Engineer: Which surface does the binder cover? The target is a DUF4145 domain-containing protein from Nostocales, and the design is a 69-residue minibinder.

Target: MPKFWLYVYNNTLITNKCILPEASMPESLNFSFLAVHDTQLVRLGILAERYFVDDPNTCLIKLRQFGELLAQLAAANIGLYEVENEKQIDLLNRLRDRGLIKGEVDRLFHELRKIGNAATHELSGNHRTALSGLKYARVLGIWFHQVFTENPNFAPDPRRTFRLLLYFLSLIYLH

Starting binder: FFPKKKTRKQKLKAVKLLQESADIFQDAIAKGISEKEKAKLANEIKKRLIKEIGFTKDNADFFIELIDP

Modelled complex:
Amino acid sequence: MPKFWLYVYNNTLITNKCILPEASMPESLNFSFLAVHDTQLVRLGILAERYFVDDPNTCLIKLRQFGELLAQLAAANIGLYEVENEKQIDLLNRLRDRGLIKGEVDRLFHELRKIGNAATHELSGNHRTALSGLKYARVLGIWFHQVFTENPNFAPDPRRTFRLLLYFLSLIYLH
Amino acid sequence: FFPKKKTRKQKLKAVKLLQESADIFQDAIAKGISEKEKAKLANEIKKRLIKEIGFTKDNADFFIELIDP
């Protein structure tokens, strides 16, 4: 990445009134609140964000893994028995049958399960899919946190956007 | 045929406009604008990006999607 875009990225953190100005920098404003549940969830979210610009296919893979882990953690929290090598669709059906996931949450889990299935051969077309997947993962993460900390009013600051402005800067540079 | 390269000054202008547009849009959302006002603001931003820095309609649409929380 050219030094100019690294400068803009760093200035956005420093001069754009970074909401988290102190020594403990969270690596993911969209996923860090999940650390109280499982650090691997946070790691998968961070990796998805880091891969988005330069490798959206890997971003999609991390998002699918995030959905799988989140469903497994949800199942463990409500005491579902473990099934070795269980397919994600079967796990999601068990969670729905138990009434834990329904409506929008059920739909988003299935969107993450299917993420990347249609993008097997088109490298450049996956940024829009990856952006949707990142947003779906954040919504599911918020839902998980609300349910399993009994805090239905939990809401992250909506002014936190994914730090993906570098993708558009790359497009400007190519012009 | 390749597009004409932008100068350093043009690139800096484009970056500034993108940052300002993101700030305006996200601040409005945080203040609780209606969906109608949000759509109107998004259209105004996209028109400006197309006119002033030469975005395509598709790139302007994707930029709005990117900055929408």

Analyst: A mostly helical face, combining the target's hydrophobic L131, L165 and F168 with its basic R128 and K135. Residues numbered above 100 are always the target's. Every structure here is predicted, and every outcome is computed from those structures, not measured. Each round builds on the reference, the best design so far, and is compared with it.

Engineer: What about D58→E, F62→K and F63→I in binder helix 3? D58's backbone hydrogen-bonds to R128, F62 contacts R128, L131 and F168, and F63 meets L165.

Analyst: That ranks lower, so the start remains the reference. No reliable binding arrangement emerges, though losing both aromatic rings plausibly leaves the hydrophobic surface poorly covered.

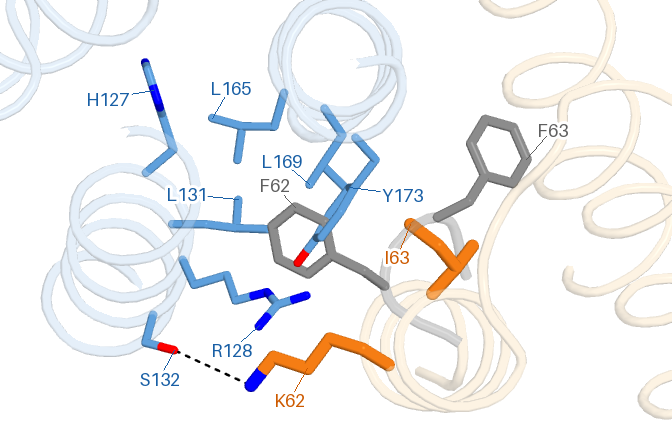
F62→K and F63→I near target R128, L131 and L165, with old side chains gray, new ones orange and target residues blue. The close-ups each come from a single predicted structure, whose polar contacts are dashed; only those that persist from model to model count as bonds in the text.

Engineer: And E65→W? The glutamate forms a salt bridge with R128 and a backbone hydrogen bond to K135.

Analyst: It is predicted to strengthen binding greatly and becomes the reference. Tryptophan keeps the backbone bond and lies against S132, K135 and Y136, which probably suit its broad ring. The binder shifts, bringing F1 onto L171 and H175, and L18 onto F168.

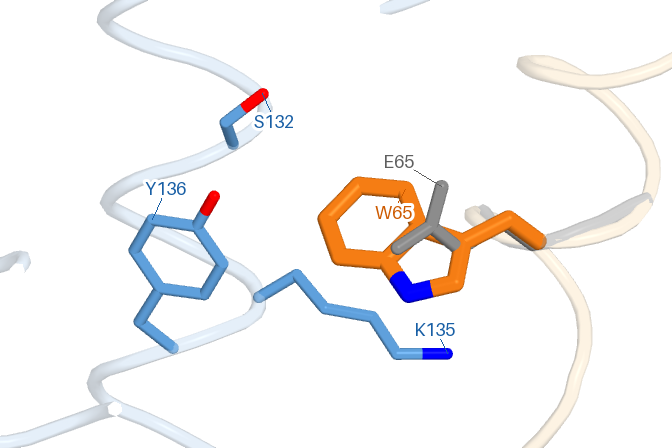
E65→W beside target S132, K135 and Y136, with the old binder overlaid on the new pose.

Engineer: How about L18→F and D58→S? L18, in helix 1, touches F168, L169 and I172, while D58 now forms a salt bridge with R128.

Analyst: The predicted effect is negative. The binder moves, F18 meets L169 and Y173, and S58 hydrogen-bonds to R128. Either the added bulk or the lost charge could be responsible.

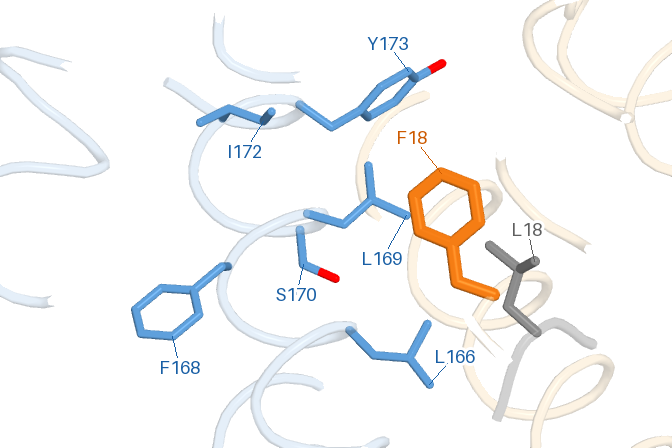
L18→F with target F168, L169, I172 and Y173.

Engineer: Take F1→M, L12→K and W65→M. F1 contacts F168, L171, I172 and H175, L12 has no stable partner, and W65 covers S132, K135 and Y136.

Analyst: This ranks far lower. In a shifted pose, neither M1 nor K12 holds the target. M65 keeps the backbone bond and reaches L131 and S132, but misses Y136. Flexible methionines probably replace broad rings poorly.

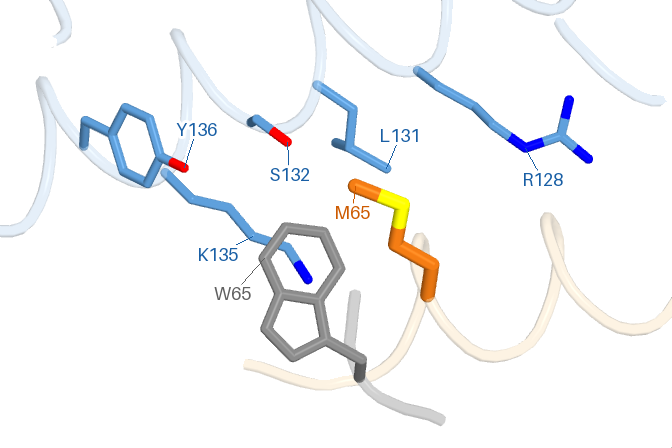
W65→M with target L131, S132, K135 and Y136.

Engineer: What of D27→N and F62→Q? D27, in helix 1, pairs with R159's charge, and F62 rests on R128, L131 and F168.

Analyst: They are predicted to weaken binding sharply. N27 loses R159, while Q62 hydrogen-bonds to R128 but leaves L131 and F168. D58's salt bridge also goes. The new bond apparently cannot repay the lost packing and charge pairing.

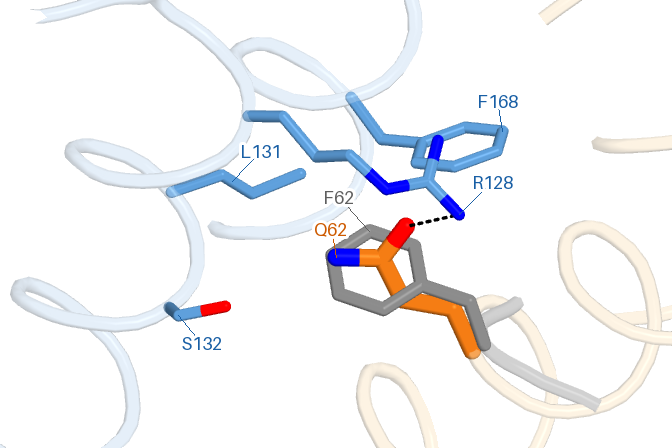
F62→Q near target R128, L131 and F168.

Engineer: And D58→W alone, at the salt bridge with R128?

Analyst: It ranks lower. Tryptophan lies against R128 but cannot complement its charge, which suggests that the acid is more useful here than extra surface.

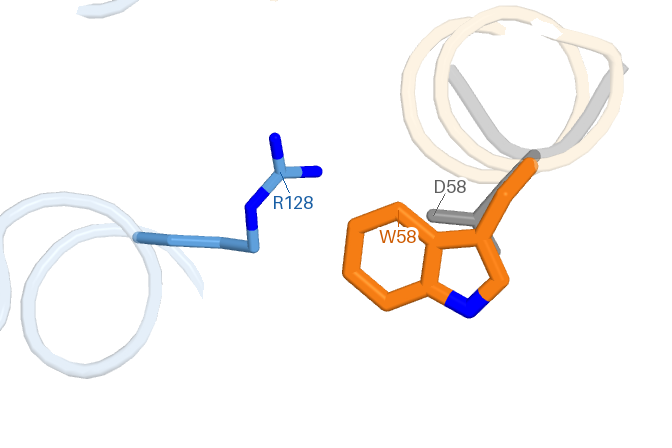
D58→W beside target R128.

Engineer: Next come L18→F, L66→N and D68→M. L18 touches F168, L169 and I172; L66 touches L131, L164 and F168; D68's backbone bonds to K135.

Analyst: The predicted effect is strongly negative. The binder repositions, with F18 on L166 and L169, and N66 on L165. M68 preserves the backbone bond. Polar asparagine probably suits leucine's hydrophobic site badly, though its share is not isolated.

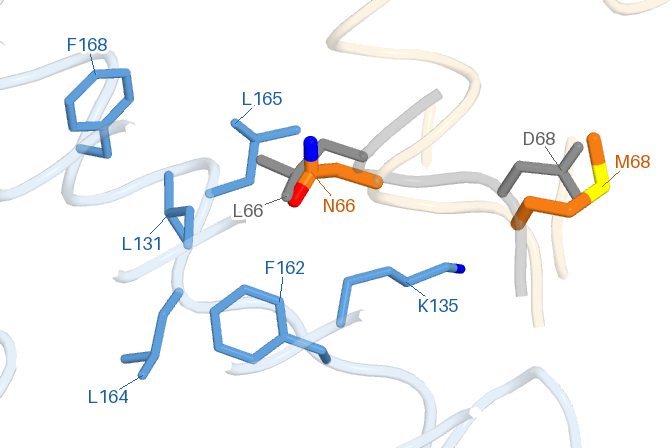
L66→N and D68→M with target L131, K135, L164, L165 and F168.

Engineer: What about F2→L, K5→Y and Q19→K? In the N-terminal loop, F2 touches I172 and K5 has no steady contact. Q19 rests on L169.

Analyst: They are predicted to improve binding, and all enter the reference. L2 reaches F168 and L171, Y5 takes up I172, K19 stays on L169, and F1 gains R128. The loop may now cover this hydrophobic stretch better, but no single substitution can be credited.

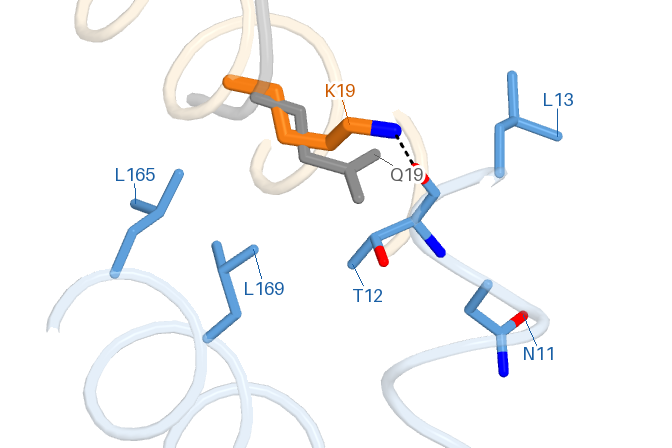
Q19→K near target L165 and L169.

Engineer: Then F62→Y and F63→E? F62 still meets R128, L131 and F168, and F63 lies on L165 and F168.

Analyst: The pair is predicted to impair binding. The pose changes, and Y62 hydrogen-bonds to S132 and R128's backbone but leaves L131 and F168. E63 only grazes L165. Polar groups seem a poor exchange for hydrophobic coverage.

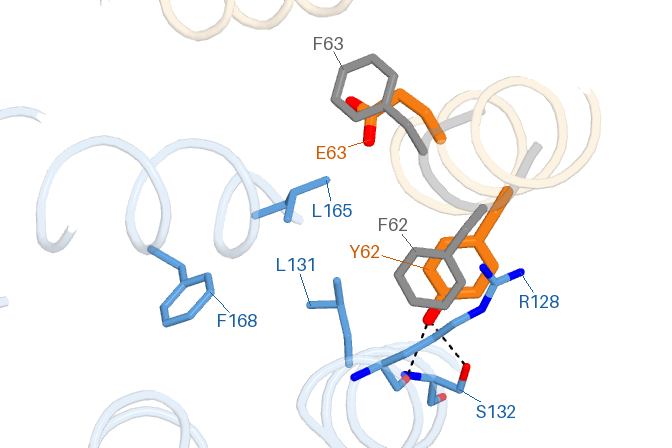
F62→Y and F63→E with target R128, S132, L165 and F168.

Engineer: Consider K11→R, L18→I and F55→P. K11 contacts I172, Y173 and H175's backbone, L18 spans F168, L169 and I172, and the loop residue F55 touches F168.

Analyst: That round ranks much lower. With the binder displaced, R11 merely brushes the lysine's partners, I18 loses I172, and P55 has no lasting contact. Thinner packing is a likely cause, and proline may also reshape the loop.

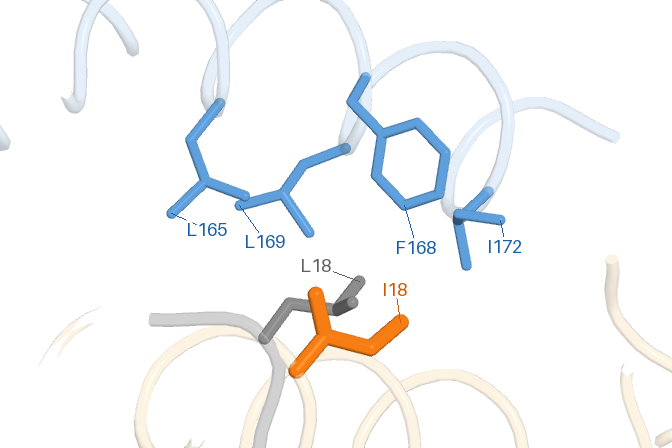
L18→I beside target F168, L169 and I172.

Engineer: How do L18→Y and D27→S fare? L18 has those same partners, while D27 now scarcely reaches R159.

Analyst: They are predicted to weaken binding. S27 stays marginal, and Y18 hydrogen-bonds to the backbone of L166 and S170 as the binder shifts. Every replacement of L18 so far accompanies a shift, hinting that leucine's shape matters, although none comes alone.

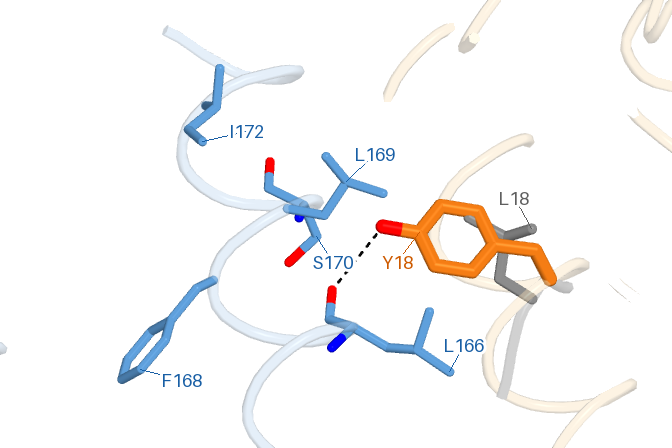
L18→Y with target L166, F168 and S170.

Engineer: And F1→Y, Y5→W and I67→F? F1 lies on R128 and L171, Y5 on I172, and I67 just brushes F162.

Analyst: The predicted effect is negative, and large. Y1 bonds to R128's backbone but loses L171, W5 keeps I172, and F67 reaches L164 and L165. V15 leaves I172 and F63 leaves L165, so the larger rings may disturb existing packing.

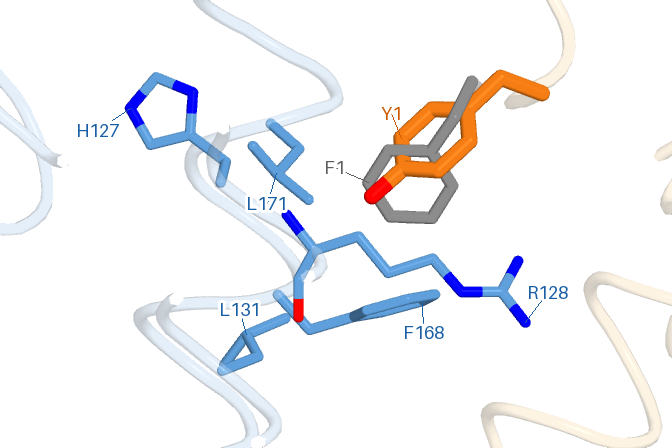
F1→Y near target R128 and L171.

Engineer: What does A22→V do? This helix 1 alanine sits against L165.

Analyst: It ranks lower. Valine still touches L165, but V15 and L18 lose I172, and K19 loses L169. The branched side chain probably props the helix away from the target.

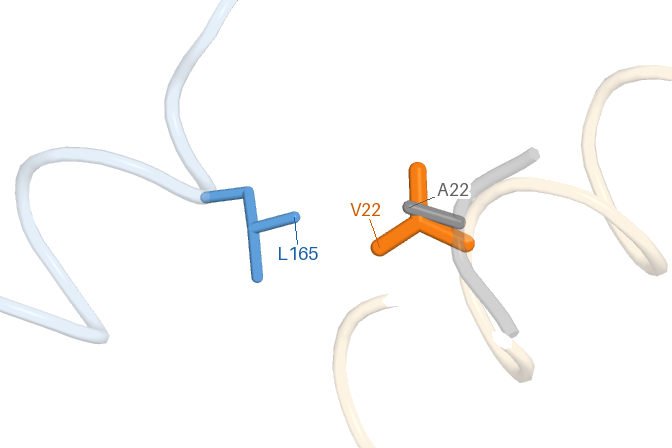
A22→V beside target L165.

Engineer: Now F1→W, F62→L and L66→F. F1 contacts R128 and L171. F62 and L66 share L131 and F168, with F62 also on R128 and L66 on L164.

Analyst: Predicted binding is about unchanged, so the reference stands. L62 retains only F168, while W1 adds S124 and F66 adds packing against K135. Gains and losses may cancel, with all these positions staying hydrophobic.

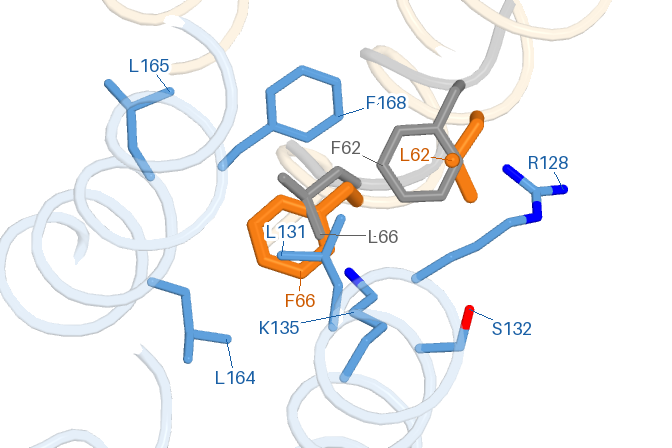
L66→F and F62→L with target L131, K135, L164 and F168.

Engineer: What about E35→P in helix 2, where glutamate has no steady target contact?

Analyst: It ranks about level and is not kept. Proline finds no partner either, presumably because the position lies away from the interface.

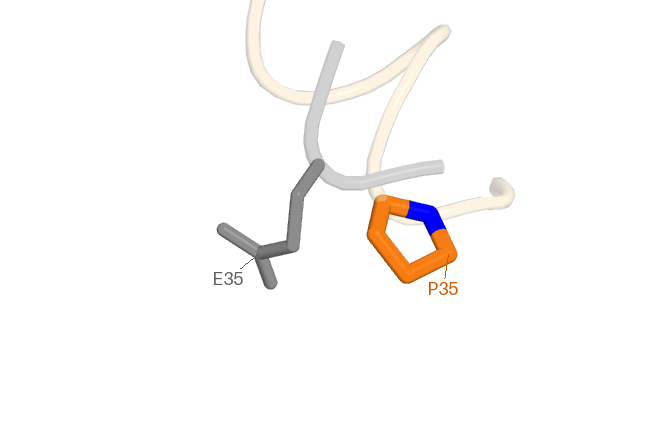
E35→P, with no target residue close enough to draw.

Engineer: And V15→M, F55→Q and D58→I? V15 touches L169, I172 and Y173, F55 meets F168, and D58 pairs with R128.

Analyst: They are predicted to impair binding severely. The binder moves, M15 settles on S170 and Y173, Q55 disengages, and I58 hardly reaches R128. Lost hydrophobic packing and the missing salt bridge could both contribute.

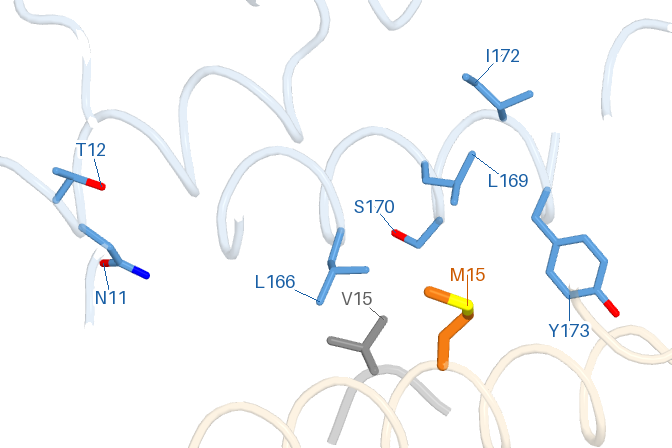
V15→M near target L169, S170, I172 and Y173.

Engineer: What happens with W65→K, where the ring covers S132, K135 and Y136?

Analyst: It ranks far lower. Lysine keeps only the backbone bond to K135, and the pose shifts. This supports the value of the ring's packing, and a positive charge near K135 may add repulsion.

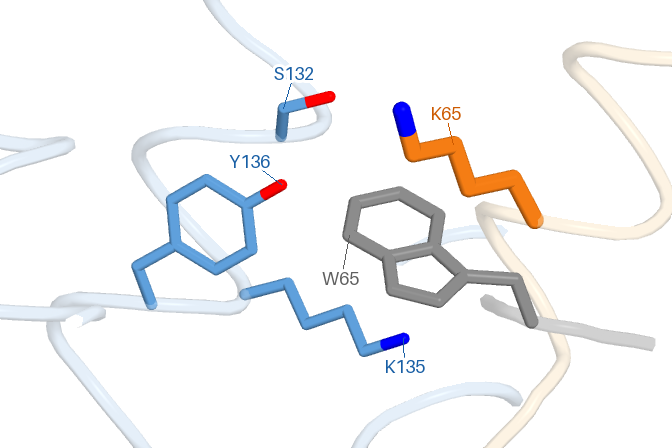
W65→K with target S132, K135 and Y136.

Engineer: How about D23→K in helix 1 and G54→N in a loop? Neither original residue contacts the target consistently.

Analyst: The predicted effect is positive, and both join the reference. Neither new side chain has a steady partner, so the contacts do not explain the gain.

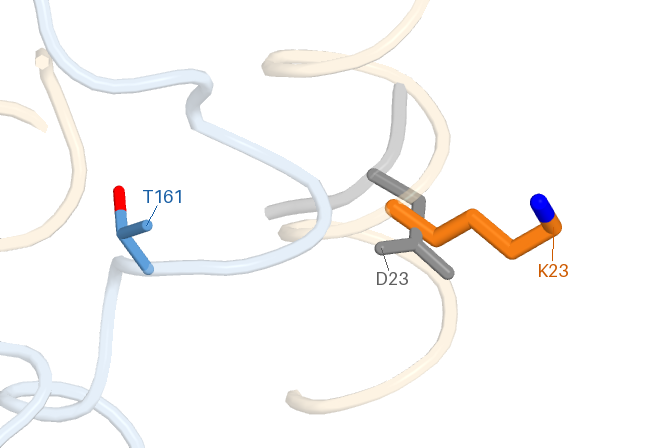
D23→K with target T161.

Engineer: Which design is best overall?

Analyst: That one, which ranks far higher than the start and has a confidently predicted interface. It carries F2→L, K5→Y, Q19→K, D23→K, G54→N and E65→W.

Final binder: FLPKYKTRKQKLKAVKLLKESAKIFQDAIAKGISEKEKAKLANEIKKRLIKEINFTKDNADFFIWLIDP

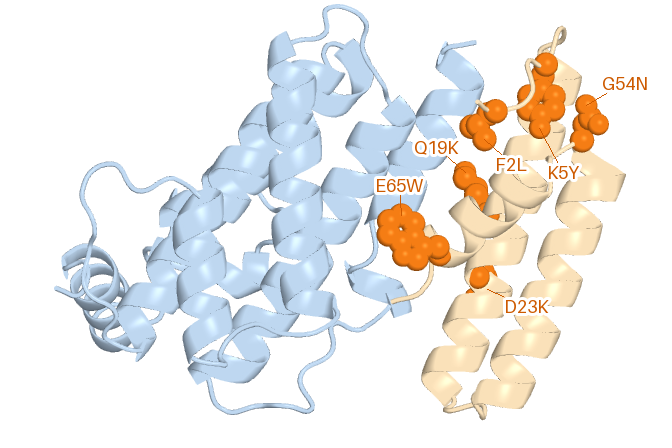
The final complex, with the target pale blue, the binder pale orange and side chains that differ from the start as orange spheres.

Engineer: So what does this target want from a binder?

Analyst: The predictions favor tryptophan at binder position 65, against S132, K135 and Y136, and an acid at 58 to pair with R128. Single substitutions support both, as they do a small residue at 22 against L165.

They also favor hydrophobic coverage around the target's F168, supplied by the binder's L18, F55, F62, F63 and L66, with F1, L2, Y5 and V15 extending it toward L171 and I172. That evidence comes from combined substitutions, so individual preferences are less certain.

Avoid polar or charged replacements at 55, 62, 63 and 66, and extra bulk at 18 or 22. In these models, designs that trade hydrophobic packing for new hydrogen bonds tend to rank lower.